# Fitting a nanobody to the helical face of HPr

A lone phenylalanine is the only aromatic residue in this binding site on HPr, a phosphocarrier protein from Clostridium. It sits in a loop beside helices that present both hydrophobic and charged side chains.

Target sequence: MEKKLILKAENGIHARPAANIATLCNKFKSDIKLNGCNCKSIMNLMSSGIKKGQEITIVTSGEDEKEAMDALVELLNTLD

Starting nanobody: QVQLVESGGGVVQPGRSLRLSCAASGFTLEFFTMGWYRQAPGKQRELVASIVGFLGNLNYADSVKGRFTISRDNSKNTMYLQMNSLKPEDTAVYYCAKSLYPDDDEYLYWGQGTQVTVSS

Co-folded model of the target and the binder:
């Protein structure tokens, strides 16, 4: 599955958001990527360079890909 | 399939307490914004309390602050509303709801409701 959204988090994906995203994504069996970065890796997320106002392309692939997508979209839209 | 089943309603005297439960199935409750709403006869449905997604920030309507506590037990996939110091004005059907954020044309997913009646 693929979805696009605009990141609203004021400080982009730094250490705290990256940890929250990785924790959530590691609860799913699916492969999950943000702009091609592995969402299960805090280091890959922090190196993504995604900032407020940038478009994020989310890709989920696997058995639980739909719930993974919906959960991650919810999290990204609720980050500060 | 998403299902929400409310329970714990009843008839109680003013000043007493009730605890409502919302058992969720077909999705992981922890990951989504969840809320308790209520509807009194002849009135519009109103938000009472919510838990915002995976991060878990809490919100309360002014009319219930300090009296009601929303919580969840993720191991049981269940949300709760602890209602203390109940007043006749709290009489309503109480619904749990799952937000379908961020989809603009999505609706809240609702349970069947549980009746709470506060009368002397």
């Amino acid at each position: 599955m693929e979805k696009k959204l605009i990141l609203k988090a004021e400080n982009g994906i730094h250490a705290r958001p990256a940890a929250n995203i990785a924790t959530l994504c590691n609860k799913f069996k699916s492969d999950i990527k943000l702009n091609g970065c592995n969402c299960k890796s805090i280091m890959n997320l922090m190196s993504s360079g995604i900032k407020k106002g940038q478009e994020i392309t989310i890709v989920t692939s696997g058995e639980d890909e739909k719930e993974a997508m919906d959960a991650l979209v919810e999290l990204l839209n609720t980050l500060d | 399939q998403v299902q929400l089943v409310e329970s714990g309603g009843g008839v109680v005297q003013p000043g007493r307490s009730l605890r409502l439960s919302c058992a969720a199935s077909g999705f992981t409750l922890e990951f989504f914004t969840m809320g308790w709403y209520r509807q009194a006869p002849g009135k519009q449905r109103e938000l009472v309390a919510s838990i915002v997604g995976f991060l878990g920030n809490l919100n309360y309507a002014d009319s219930v602050k300090g009296r009601f506590t929303i919580s969840r037990d993720n191991s049981k996939n269940t949300m709760y509303l602890q209602m203390n110091s109940l007043k006749p004005e709290d009489t309503a059907v109480y619904y749990c709801a799952k937000s379908l954020y961020p989809d603009d044309d999505e609706y809240l997913y609702w349970g069947q409701g549980t009746q709470v009646t506060v009368s002397s």

All structures and outcomes here are computed predictions, untested by experiment. Numbering runs sequentially along each chain rather than by an antibody scheme.

Initially, the nanobody's CDR1 loop rests F31 against that phenylalanine, target F28, and packs F32 nearby, while binder T28 and T33 hydrogen-bond to target E67 and E74, respectively. CDR2 contributes V52, F54 and L55, and CDR3 adds Y101 and P102. Each variant is made from, and compared with, the best so far: the working design.

## L55Y + Y101E

This pair is predicted to weaken binding greatly. Originally, binder L55 touches target N20, L75 and L79, and binder Y101 lies against target E74 and N77. The variant cannot be placed reliably. Crowding at 55 or charge repulsion at 101 could be responsible.

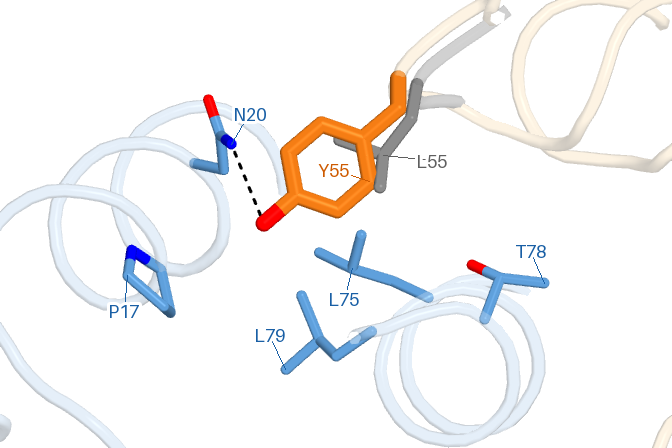
L55Y is shown with the old side chain in gray, the new in orange, and target P17, N20, L75, T78 and L79 in blue. Each close-up shows one of several predicted models, with close polar atoms joined by dashes; the text counts only contacts that most of the models share.

## F31L + F54R + P102I

Predicted binding is again much weaker. The mutations replace binder F31, which meets target L24, K27, F28 and A71; binder F54, which covers target T23, L24, K27 and L75; and binder P102, which touches target V73. No dependable arrangement emerges, plausibly because two rings are lost from a largely hydrophobic patch.

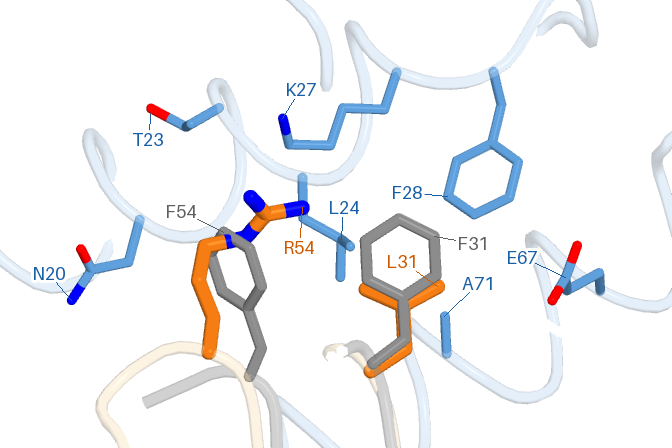
F31L and F54R are overlaid on the earlier pose, near target L24, K27, F28 and A71.

## L29I + E106R

Together these mutations are predicted to strengthen binding, and both enter the working design. Neither position holds a steady contact before or after. Elsewhere, binder E30 gains a salt bridge to target K27, and binder F31 reaches target E67. CDR1 may settle differently, and added positive charge may suit this acidic site.

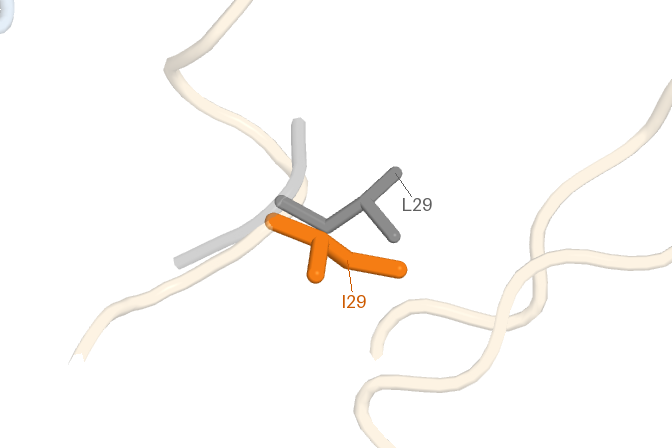
L29I is shown with no target residue close enough to draw.

## N57K + D105K + Y107E

This variant also strengthens predicted binding, so all three mutations carry forward. These CDR2 and CDR3 positions make no lasting target contact in either form. Binder Y101 regains its packing against target E74, which had lapsed, but the contacts do not reveal which mutation helps.

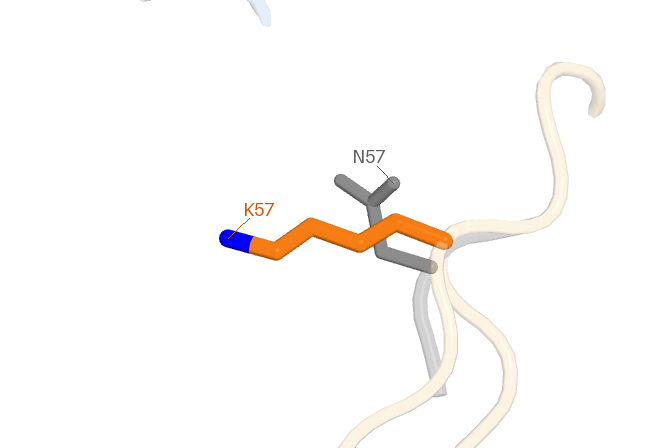
N57K appears without any nearby target residue.

## P102V

P102V is predicted to strengthen binding and is kept. By now the proline has no steady target contact, and neither does the valine, yet their neighbors engage. Binder L100 packs against target D70, binder R106 forms a salt bridge with target E74, and binder Y101 trades packing against E74 for a backbone hydrogen bond. Binder T33 loses its backbone bond to that glutamate. Removing proline's constraint probably lets CDR3 fit more closely.

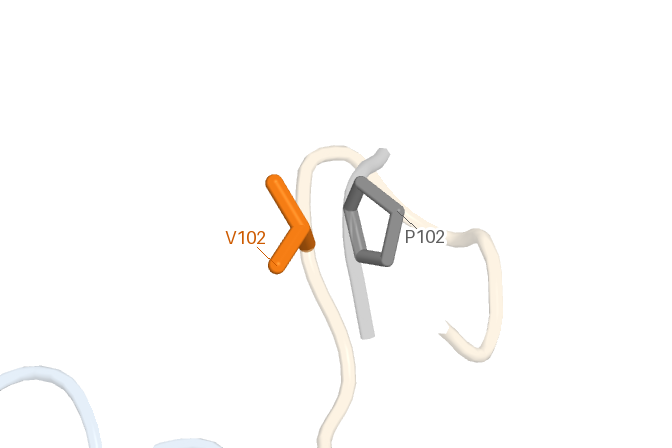
P102V is shown with no target residue in drawing range.

## K57R + L100G + R106E

A large loss of predicted binding follows, and the variant is dropped. Binder R57 makes a new salt bridge to target D80 and a hydrogen bond to the backbone of target T78. However, binder G100 loses target D70, and binder E106 cannot pair with target E74. The CDR3 losses appear to outweigh the CDR2 gain.

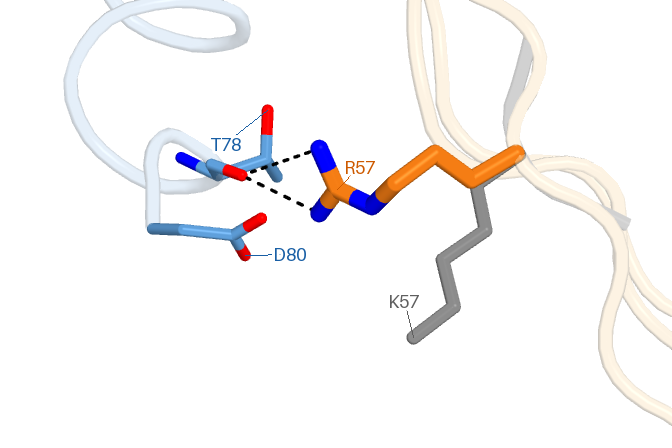
K57R is shown beside target T78 and D80.

## T28R + T33R + R106K

The model predicts much weaker binding for this combination. Where the threonines made hydrogen bonds, binder R28 forms salt bridges with target D64 and E67, and binder R33 with target E74. Meanwhile, binder K106 and Y101 lose their links to E74, and binder V52 leaves target T78. The bulky arginines may pair charges at the expense of the surrounding fit.

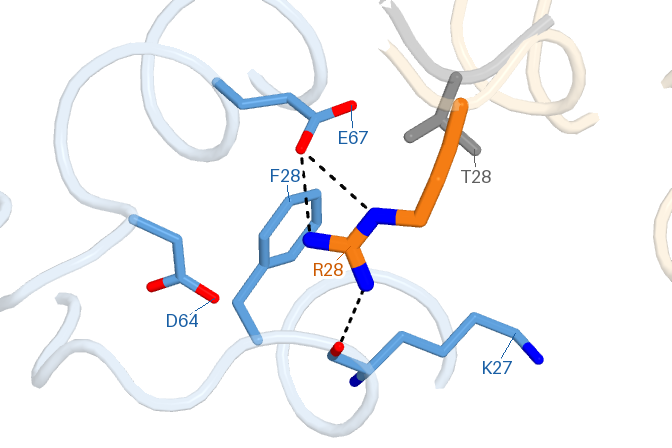
T28R appears with target K27, F28, D64 and E67.

## T28S

T28S is predicted to weaken binding. Serine keeps both hydrogen bonds to target E67, so the contacts do not explain the result. Threonine's extra methyl group may help hold the local conformation.

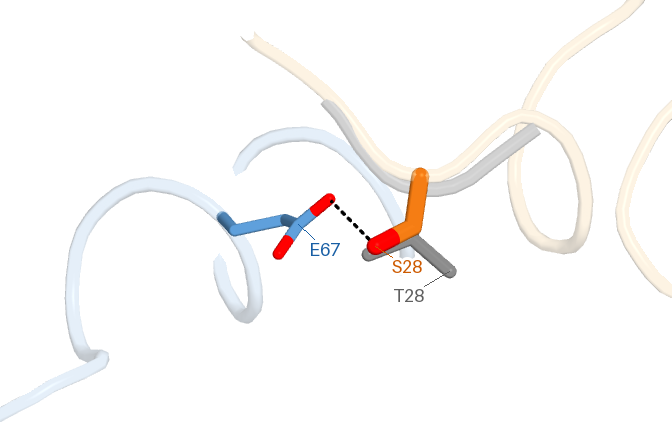
T28S is shown next to target E67.

## F32Q

Predicted binding weakens with F32Q. The binder's ring lies across target E67, D70 and A71, whereas glutamine only grazes D70, A71 and E74. The salt bridge from binder E30 to target K27 also disappears. Even acidic residues have nonpolar carbons, which a flat ring probably covers better than a flexible amide side chain.

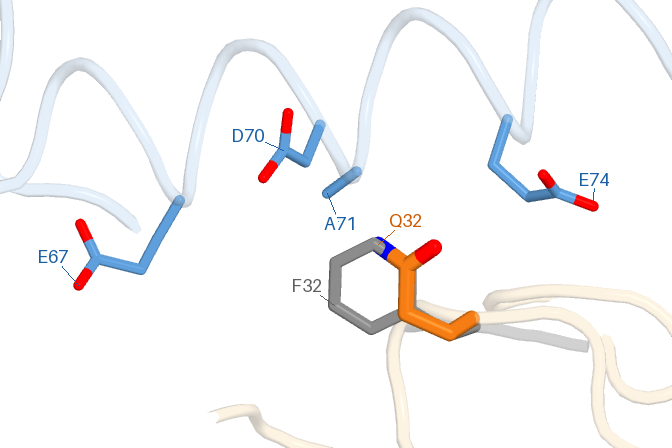
F32Q is shown among target E67, D70, A71 and E74.

## L55H

Histidine at binder position 55 is predicted to weaken binding. It retains leucine's contact with target L75, gives up target N20 and adds hydrogen bonds to target T78. Those bonds may not repay the cost of drawing a polar ring out of water.

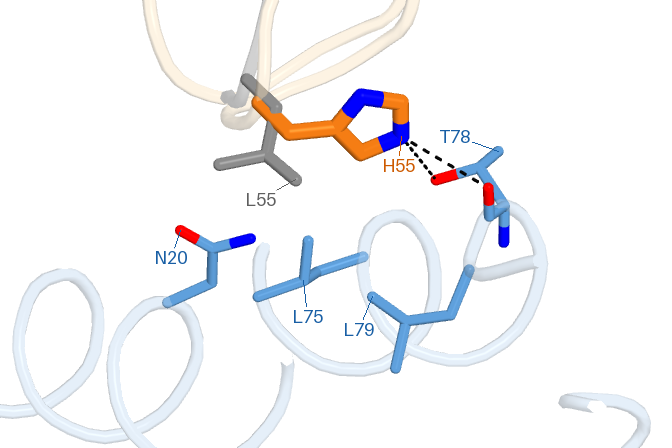
L55H appears with target N20, L75, T78 and L79.

## F31E + R106L

This pair sharply weakens predicted binding. Binder E31 forms a salt bridge with target K27 and still touches A71, but loses the ring's contacts with target L24, F28 and E67. Binder L106 forfeits the salt bridge to target E74. Either loss could matter.

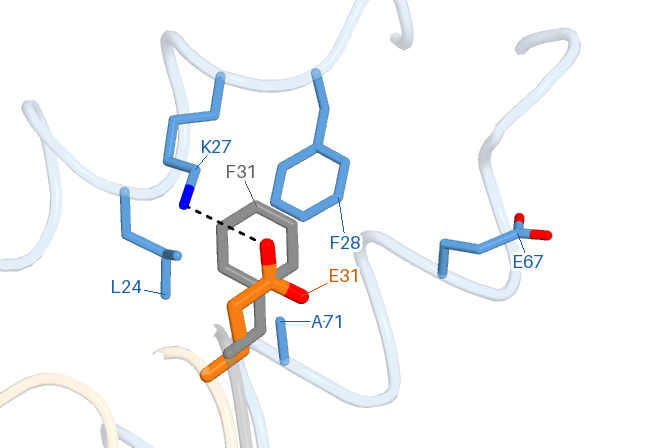
F31E is shown with target L24, K27, F28, E67 and A71.

## F32H + L100N

Binding is expected to be far weaker with these two polar replacements. Binder H32 keeps target D70 but loses E67 and A71, while binder N100 no longer holds D70. Binder T28 also loses its hydrogen bonds to target E67, suggesting that the packing supports neighboring polar contacts.

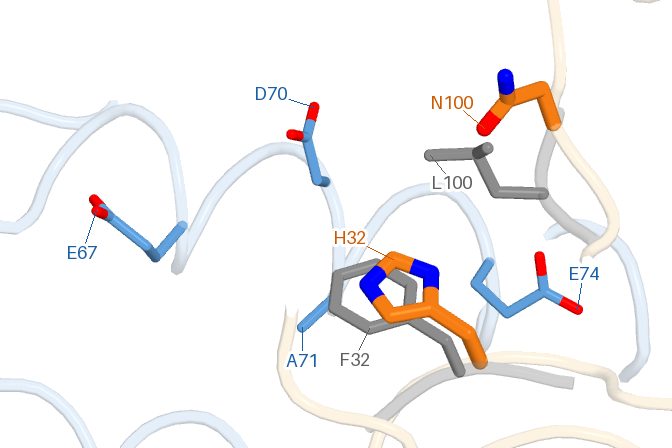
F32H and L100N appear near target E67, D70, A71 and E74.

## T33A + L100F + Y101M

These mutations are predicted to weaken binding severely. Binder A33 lacks the hydroxyl that bonded to target E74. Binder F100 and M101 retain none of their predecessors' steady contacts with target D70, E74 and N77. Several holds on one helix vanish together, so their shares cannot be separated.

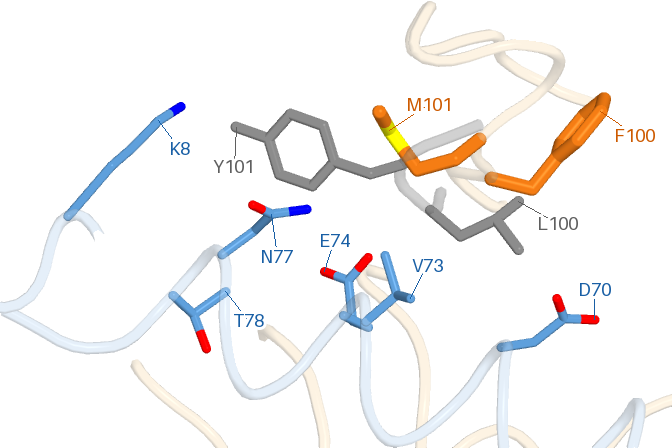
Y101M and L100F are shown with target residues including D70, V73, E74 and N77.

## F27P + T28Q + Y101F

Computed binding falls steeply in this variant. Binder F27 only brushed target E67 and binder T28 hydrogen-bonded to it, but neither replacement keeps a contact. Binder F101 still meets target N77 but loses the backbone bond to E74. Binder F31 and F32 also shed contacts, which may reflect a distorted CDR1.

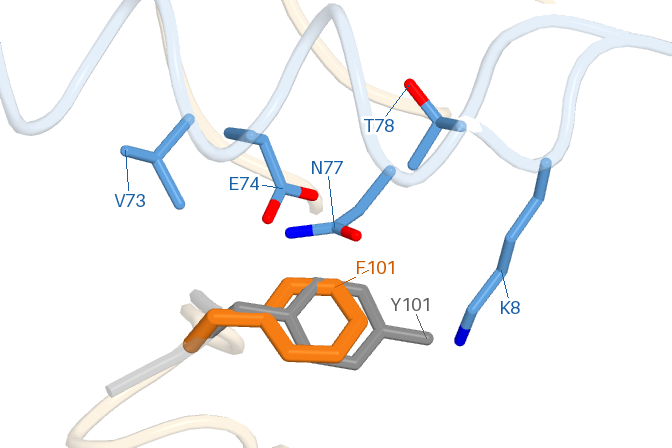
Y101F appears with target K8, V73, E74, N77 and T78.

## T33Y

T33Y alone is predicted to weaken binding greatly. Threonine hydrogen-bonds to target E74, whereas tyrosine merely skims it. Binder T28, E30 and F32 lose contacts too. The larger side chain probably misplaces the hydroxyl and disturbs the loop.

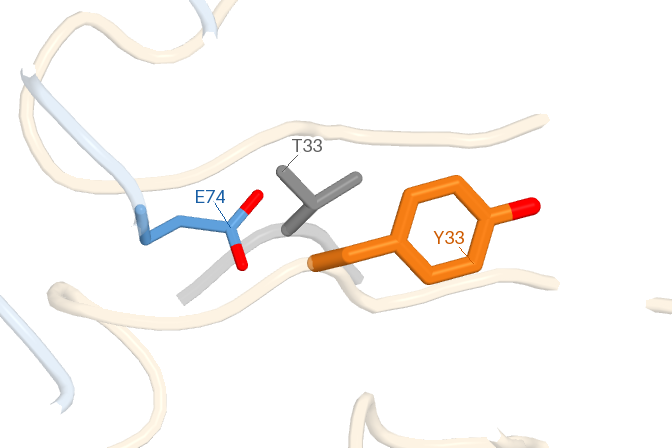
T33Y is shown beside target E74.

## F54G + L100M

Much weaker binding is predicted for this pair. Binder G54 loses the ring's packing against target T23, L24 and K27, while binder M100 preserves contact with target D70. The missing ring is the likelier cause, although the variant does not isolate it.

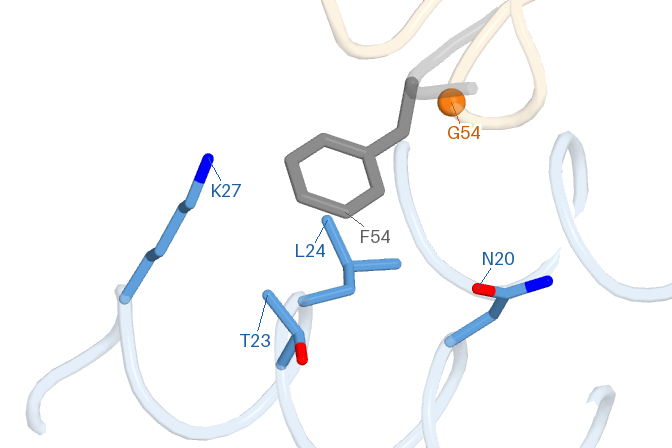
F54G appears with target N20, T23, L24 and K27.

## F32H + F54H

The two histidines greatly weaken predicted binding. Binder H54 keeps target L24 and K27 but loses T23, and binder H32 trades phenylalanine's packing for glancing contact with target D70 and E74. Smaller, more polar rings seem a poor substitute for this pair.

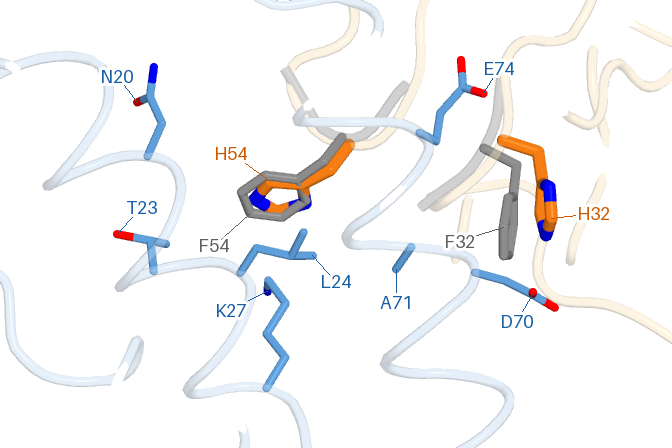
F54H and F32H are shown near target T23, L24, K27, D70, A71 and E74.

## L29I + N57K + P102V + D105K + E106R + Y107E

The best design overall carries these six mutations and is predicted to bind far more strongly than the starting nanobody, with moderate confidence in the modelled interface.

Final nanobody: QVQLVESGGGVVQPGRSLRLSCAASGFTIEFFTMGWYRQAPGKQRELVASIVGFLGKLNYADSVKGRFTISRDNSKNTMYLQMNSLKPEDTAVYYCAKSLYVDDKRELYWGQGTQVTVSS

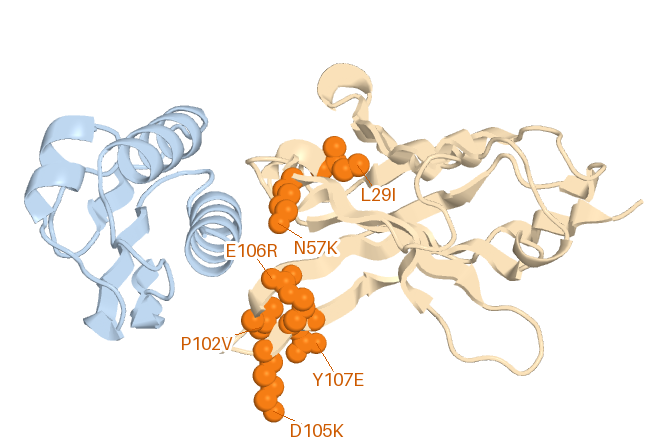
The final complex shows the target in pale blue and the binder in pale orange, with mutated side chains as orange spheres.

## What HPr wants from a binder

The predictions favor phenylalanines at binder positions 31, 32 and 54, covering the surface around target L24, K27, F28 and A71. Binder leucines at 55 and 100 extend the packing to target L75 and D70.

Around this core, they favor binder threonines at 28 and 33 for target E67 and E74, and a glutamate at 30 for target K27. Target E74 also receives the backbone of binder Y101 and the charge of binder R106, an arrangement that appears when valine replaces proline at 102.

The predictions argue against polar replacements for the packing residues, bulky replacements for the threonines, and new salt bridges bought at the cost of existing contacts. Every predicted gain comes from mutating positions that have no steady target contact at the time, while leaving the core side chains in place.